Client: What is the target?

Consultant: An Arm DNA-binding domain-containing protein from Candidatus Magnetaquicoccus inordinatus, possibly just one domain of it.

Target: MIMAQGKITKRAVDAIQAGTADQFLWDTDLKGFGLKTTTAGKKMYIIQYRHSNRLRRYTIGAHGVLTPEQARKEAIDLLAKVANGEDPAE

Client: Where does my 69-residue minibinder sit on it?

Starting design: QSAEEIYNAMSNILVVAYANSKSSKSFTKAFKKIIKELRKYVSGKDFKKYKKKLKRKFKQLLKRLKKEQ

A model of the two together, with the target as the first chain:
Amino acid sequence: MIMAQGKITKRAVDAIQAGTADQFLWDTDLKGFGLKTTTAGKKMYIIQYRHSNRLRRYTIGAHGVLTPEQARKEAIDLLAKVANGEDPAE
Amino acid sequence: QSAEEIYNAMSNILVVAYANSKSSKSFTKAFKKIIKELRKYVSGKDFKKYKKKLKRKFKQLLKRLKKEQ
């Protein structure tokens, strides 16, 4: 399966264009951190993780409200809570 | 994974390559690698179609990169 991966920077996020379906870019600096771009062009920072044998996805916030660096910092804190058994998406 | 899904992923990989490239030469190398990867997973008419789309996007981003130089 081919998945878009790369360092999530402002330059990269600003240049991404909407496609015919929701698009995902997965961060190479922090596993589980990503960017979702909707077909309408909305760009949201996310985390993806497993909880109770299910794949979970949680929206951190919008690009523009958060910078990539701010969103990655939030993702670190959230993923640490996941490692302790919490489910932010619940 | 459909050919369209592969193209969409490759399109975003191309944007990331643009964002990280400092020269036209390095960006062109990244584009060639992306096309080589596309050929591994997509064939026939779909390959021709999506290569053309990626090349068009590459040319647009290359022009932008040259202006930023």

Consultant: Mainly through its first helix, against the target's N-terminal loop, a helix bearing Arg11, Ala12 and Ala15, the loop after that, and the strand from Gln23 to Leu25. All structures and binding outcomes here are computed predictions, not measurements.

Client: My colleague thinks Glu4Lys/Ser21Asp binds more poorly than the starting design. Is that so?

Consultant: Yes, it is predicted to. Lys4 keeps the hydrogen bond Glu4 makes to target Thr20, while Asp21 loses serine's faint contact with target Arg11. Both mutations alter charge, but the contacts don't explain the decline.

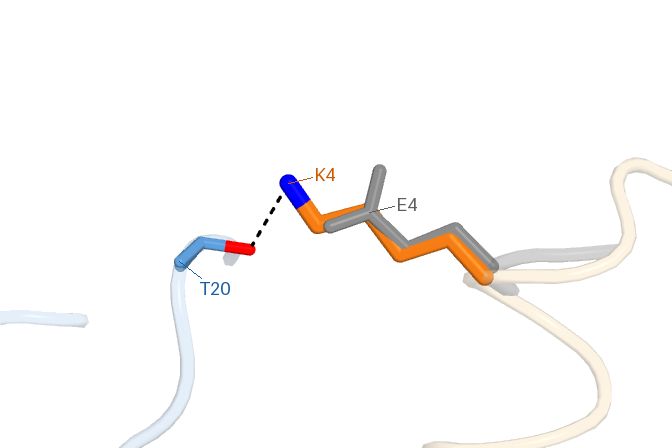
Glu4Lys beside target Thr20, with the old side chain gray, the new one orange and target residues blue. Here and below, any dashes link polar atoms that lie close in one sampled model; a bond that most other predictions lack is treated as absent in the text.

Client: Rate Asn8Arg/Val15Phe: helps, hurts or neutral?

Consultant: It hurts predicted binding badly, leaving no reliable docked structure. In the first helix, Asn8 rests on target Gln23, and Val15 on target Ala15 and Ile16. Both replacements are bulkier, so either might crowd the interface.

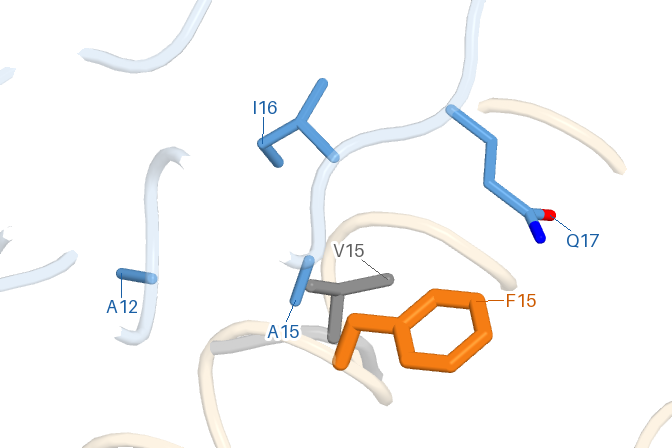
Val15Phe with target Ala12, Ala15, Ile16 and Gln17.

Client: Is Asn12Leu an improvement on the starting design?

Consultant: Yes, a large predicted improvement. Asn12, in the first helix, only grazes the target, whereas leucine settles against target Ala4, Ile16 and Leu25. That nonpolar patch probably suits a hydrocarbon side chain better than an amide, which is costly to strip of water. This variant becomes the current lead.

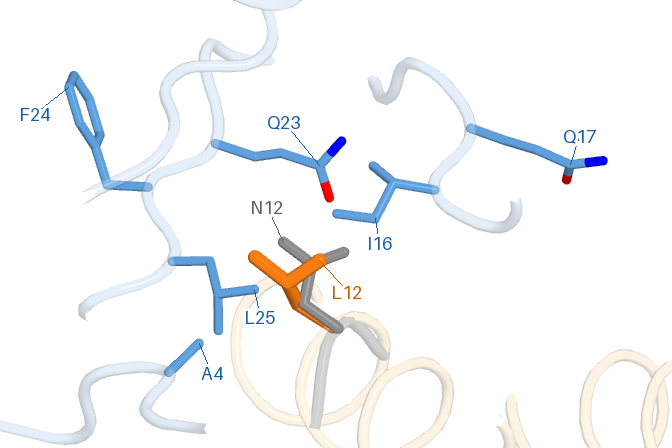
Asn12Leu among target Ala4, Ile16, Gln23, Phe24 and Leu25.

Client: Tighter or looser binding after Ala19Lys/Tyr41Phe?

Consultant: Much looser, by prediction, with no dependable placement. Binder Ala19 nestles against target Arg11 and Ala12, with a backbone hydrogen bond to Arg11, and Tyr41 in the second helix touches target Ile2. Lysine might be repelled by that arginine, though the lost tyrosine hydroxyl could also matter.

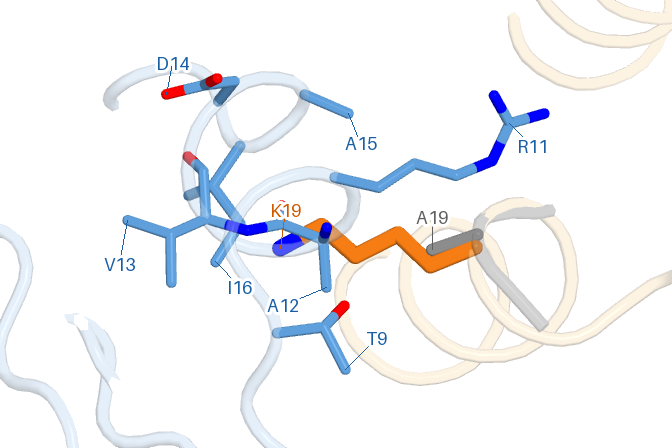
Ala19Lys, overlaid on the earlier design's pose, near target Thr9, Arg11 and Ala12.

Client: I need something at least as good as the current lead. Does Ile13Asn clear that bar?

Consultant: Yes, it is predicted to match it. Asparagine keeps isoleucine's contact with target Ala4 and adds a hydrogen bond to the backbone of target Gln5. Exposed loop backbone can accommodate a polar neighbor, but with no net gain, Ile13 stays.

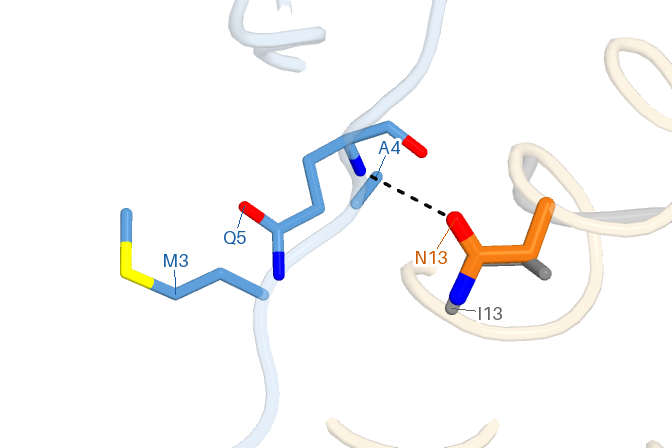
Ile13Asn beside target Met3, Ala4 and Gln5.

Client: If Val16His/Ala19Trp were the only difference from the current lead, would binding stay the same?

Consultant: No, predicted binding falls sharply, and the docking becomes uncertain. Binder Val16 fits against target Gly6 and Leu25, and Ala19 lies close to the target's helix. Rings may be too big for these spots, though I can't separate their effects.

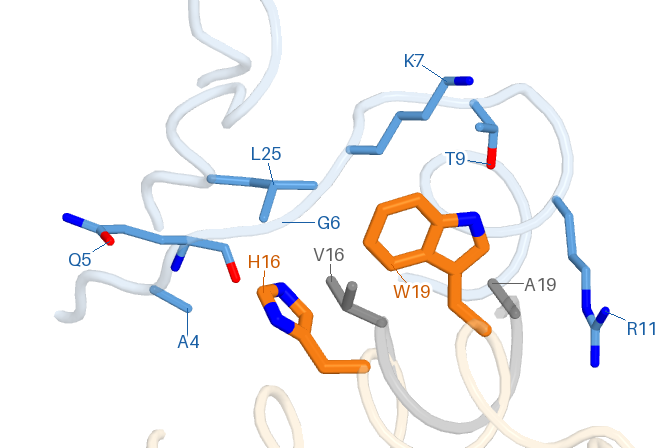
Val16His/Ala19Trp near target Gly6, Thr9, Arg11 and Leu25.

Client: My colleague expects Tyr18Trp to bind more poorly than the current lead. Do you agree?

Consultant: No, it is predicted to bind more strongly. In the current lead, Tyr18 leans on target Ala15; tryptophan covers both Ala15 and Arg11. Its broader ring plausibly offers more surface to arginine's long side chain. Trp18 is carried forward.

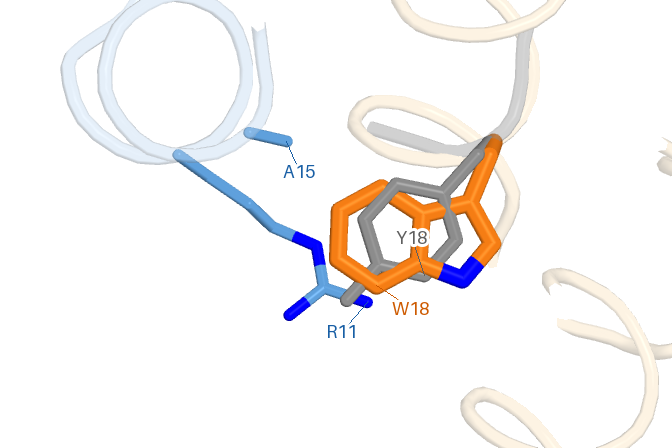
Tyr18Trp against target Arg11 and Ala15.

Client: How do you rate Ile13Thr/Ala19Gly?

Consultant: Neutral, by prediction. Thr13 trades packing on target Ala4 for a hydrogen bond to the Gln5 backbone. Gly19 gives up alanine's hold on target Arg11 and Ala12, while new contacts appear, including binder Asn20 bonding to the backbone of target Lys7. These shifts may cancel, and neither mutation is kept.

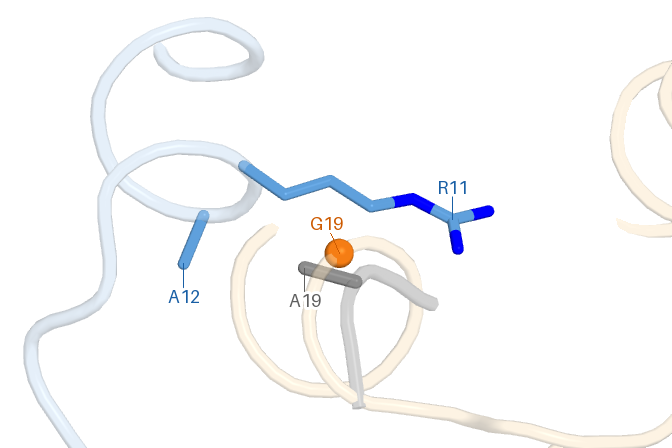
Ala19Gly beside target Arg11 and Ala12.

Client: With Trp18 in place, does Ile13Asn improve on the current lead?

Consultant: No, they are predicted to be roughly equal. Asn13 again touches target Ala4 and bonds to the Gln5 backbone, and binder Ala9 picks up target Met3. The hydrogen bond may merely replace one to water. Ile13 remains.

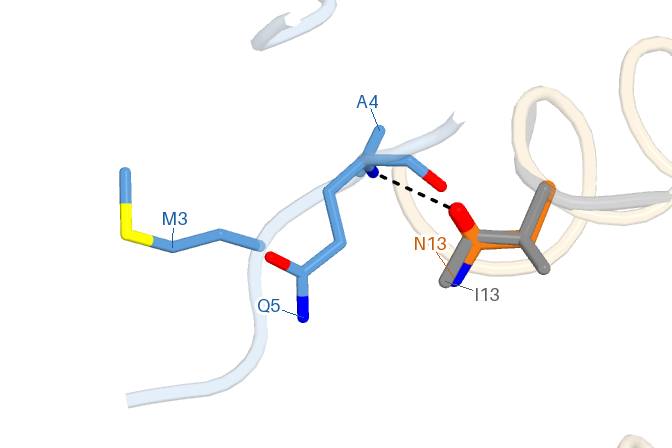
Ile13Asn with target Met3, Ala4 and Gln5.

Client: Does Gln1Arg/Leu12Lys tighten or loosen binding?

Consultant: It loosens predicted binding greatly, with no convincing complex. Binder Gln1 touches target Met1 and Ile2 and bonds to the latter's backbone, while Leu12 covers target Ala4 and Ile16. Burying a charge on that nonpolar patch is a likely problem, although Arg1 may contribute.

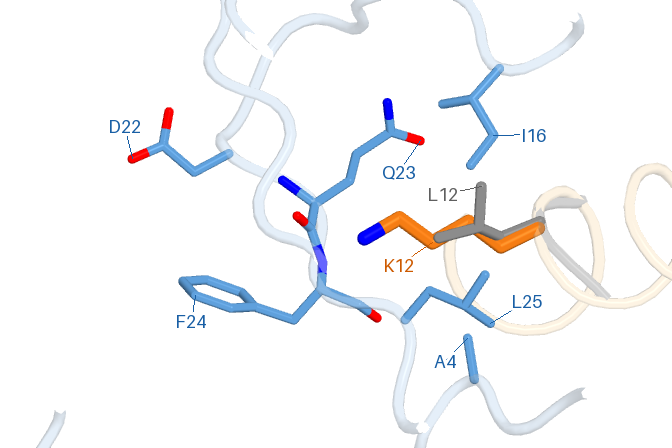
Leu12Lys, overlaid on the earlier design's pose, near target Ala4, Ile16 and Leu25.

Client: Is Leu12Ala at least as good as the current lead?

Consultant: No, it is predicted to fall short. Alanine loses target Ile16 and scarcely reaches Ala4, and a new contact between binder Val15 and target Ala12 doesn't compensate. Position 12 apparently needs reach as well as nonpolar character.

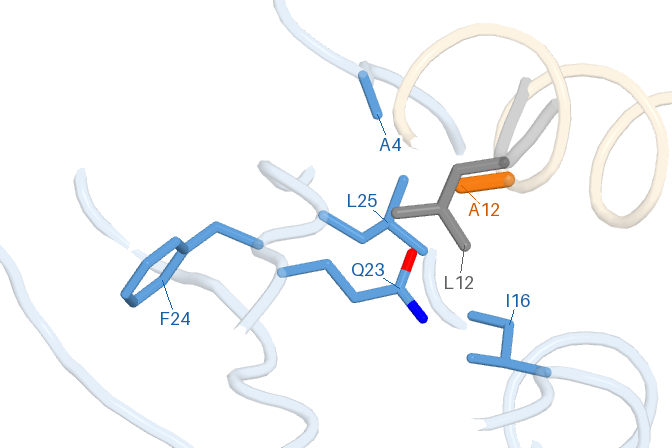
Leu12Ala facing target Ala4, Ile16 and Leu25.

Client: Would binding stay the same with only Ala19Glu/Arg64Met changed?

Consultant: Yes, about the same in the predictions. Glu19 still packs against target Arg11 and Ala12, replacing the backbone hydrogen bond with a salt bridge to Arg11 and a hydrogen bond to target Thr9. So a longer side chain can fit here. Position 64, in the third helix, stays clear of the target either way. Binder Val15 loses target Ala15, perhaps offsetting the gains, and the current lead stands.

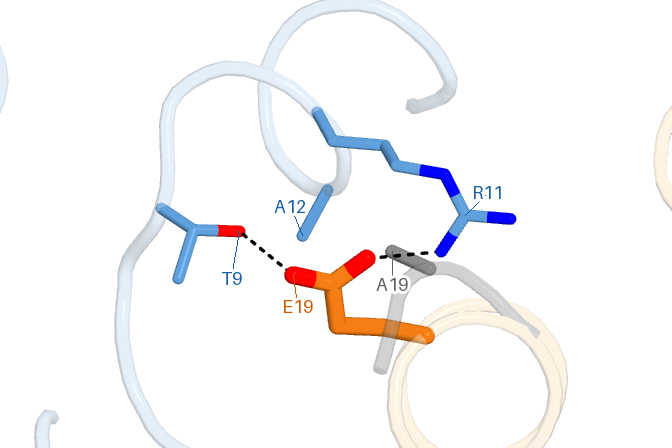
Ala19Glu with target Thr9, Arg11 and Ala12.

Client: My colleague suspects Asn8Gln/Lys57Arg weakens binding. True?

Consultant: No, predicted binding is stronger. Neither original residue has a lasting target contact in the current lead. Gln8 brushes target Gly19, Thr20 and Gln23, while Arg57, from the third helix, bonds to the backbone of target Ala15 and lies against Gln17. Binder Val15 also gains target Ala12. Arginine's branched tip is well suited to donating hydrogen bonds, but the credit belongs to the pair, and both are kept.

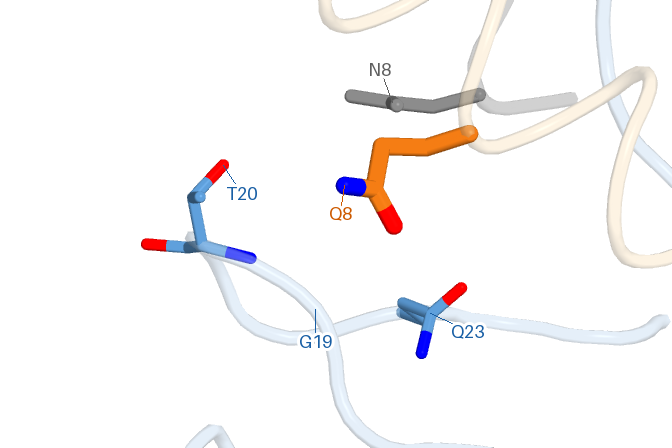
Asn8Gln near target Gly19, Thr20 and Gln23.

Client: Arg57Ile: helps, hurts or neutral?

Consultant: It hurts predicted binding. Isoleucine is shorter and its side chain cannot hydrogen-bond, and the contacts with target Ala15 and Gln17 both vanish. That suggests Arg57 contributes in its own right.

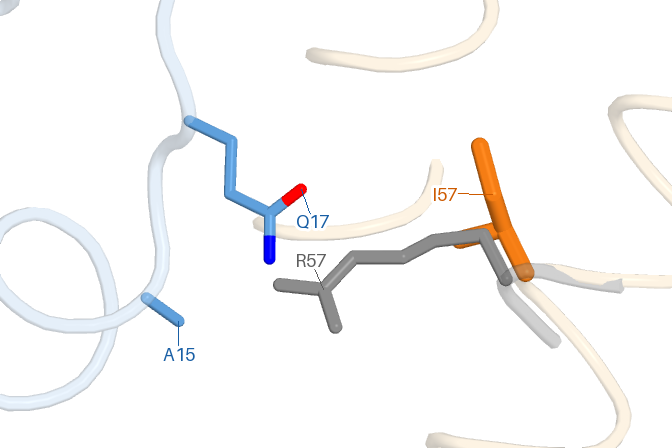
Arg57Ile with target Ala15 and Gln17.

Client: Is Arg57Glu an improvement on the current lead?

Consultant: No, a predicted step backward. Glutamate loses the same contacts, and others go too, including binder Glu4's bond to target Thr20. Polarity alone seems insufficient: the backbone carbonyl at the end of the target's helix probably needs a donor.

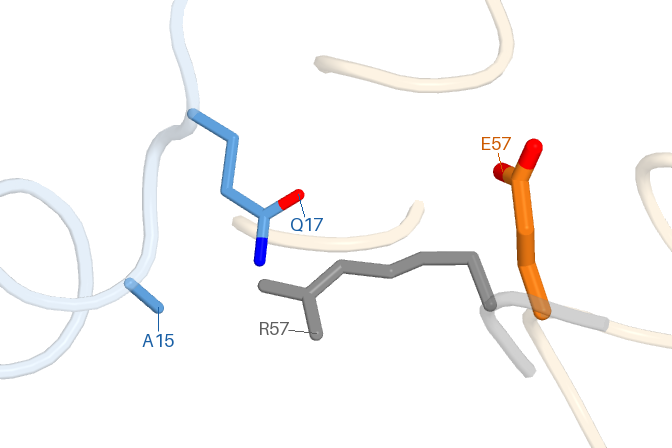
Arg57Glu with target Ala15 and Gln17.

Client: Tighter or looser after Tyr41Glu?

Consultant: Neither, really, in the predictions. Glutamate still touches target Ile2, and binder Ala9 and Met10 join in, perhaps making up for the missing ring. An aromatic seems optional here, but Tyr41 stays.

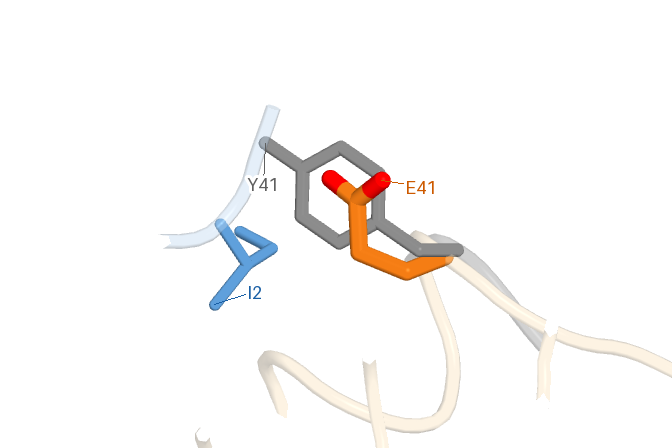
Tyr41Glu beside target Ile2.

Client: Does Val16Lys/Glu68Asp at least match the current lead?

Consultant: No, it is predicted to fall far short, with no trustworthy binding arrangement. Lysine puts a long, charged chain where valine meets target Gly6 and Leu25. Aspartate may be too short to keep binder Glu68's salt bridge to target Arg11. Either could be responsible.

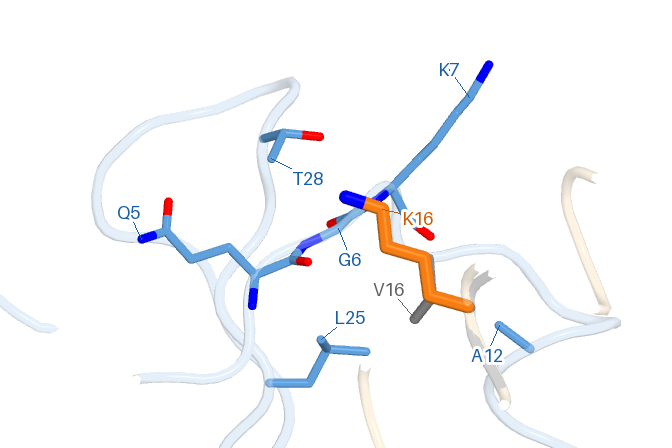
Val16Lys, overlaid on the earlier design's pose, near target Gly6, Lys7 and Leu25.

Client: Which design is best overall?

Consultant: The one carrying Asn8Gln/Asn12Leu/Tyr18Trp/Lys57Arg. It is predicted to bind far better than the starting design, with a confidently modeled interface.

Final design: QSAEEIYQAMSLILVVAWANSKSSKSFTKAFKKIIKELRKYVSGKDFKKYKKKLKRRFKQLLKRLKKEQ

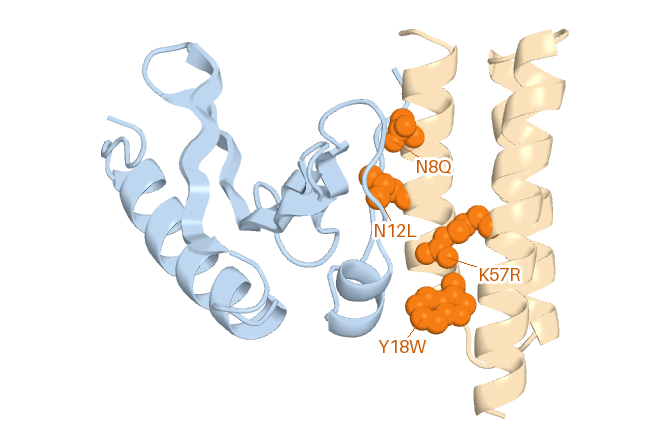
The final complex, with the target pale blue, the binder pale orange and side chains that differ from the start as orange spheres.

Client: So what does this target want from a binder?

Consultant: The predictions favor a nonpolar face on the first helix: leucine at 12 filling the patch around target Ala4 and Ile16, compact valines at 15 and 16, and tryptophan at 18 over target Arg11 and Ala15. They also favor a long hydrogen-bond donor, arginine, at 57, reaching the target's Ala15 backbone. Binder Gln1, Glu4 and Glu68 supply further polar links, though none is tested alone.

Positions 13 and 41 tolerate polar replacements, and 19 accepts alanine or, in paired mutations, glycine or glutamate. The predictions argue against a small or polar residue at 12, and against isoleucine or glutamate at 57. They also suggest avoiding rings at 15, 16 and 19 and lysine at 12, 16 and 19, though that evidence comes only from double mutations.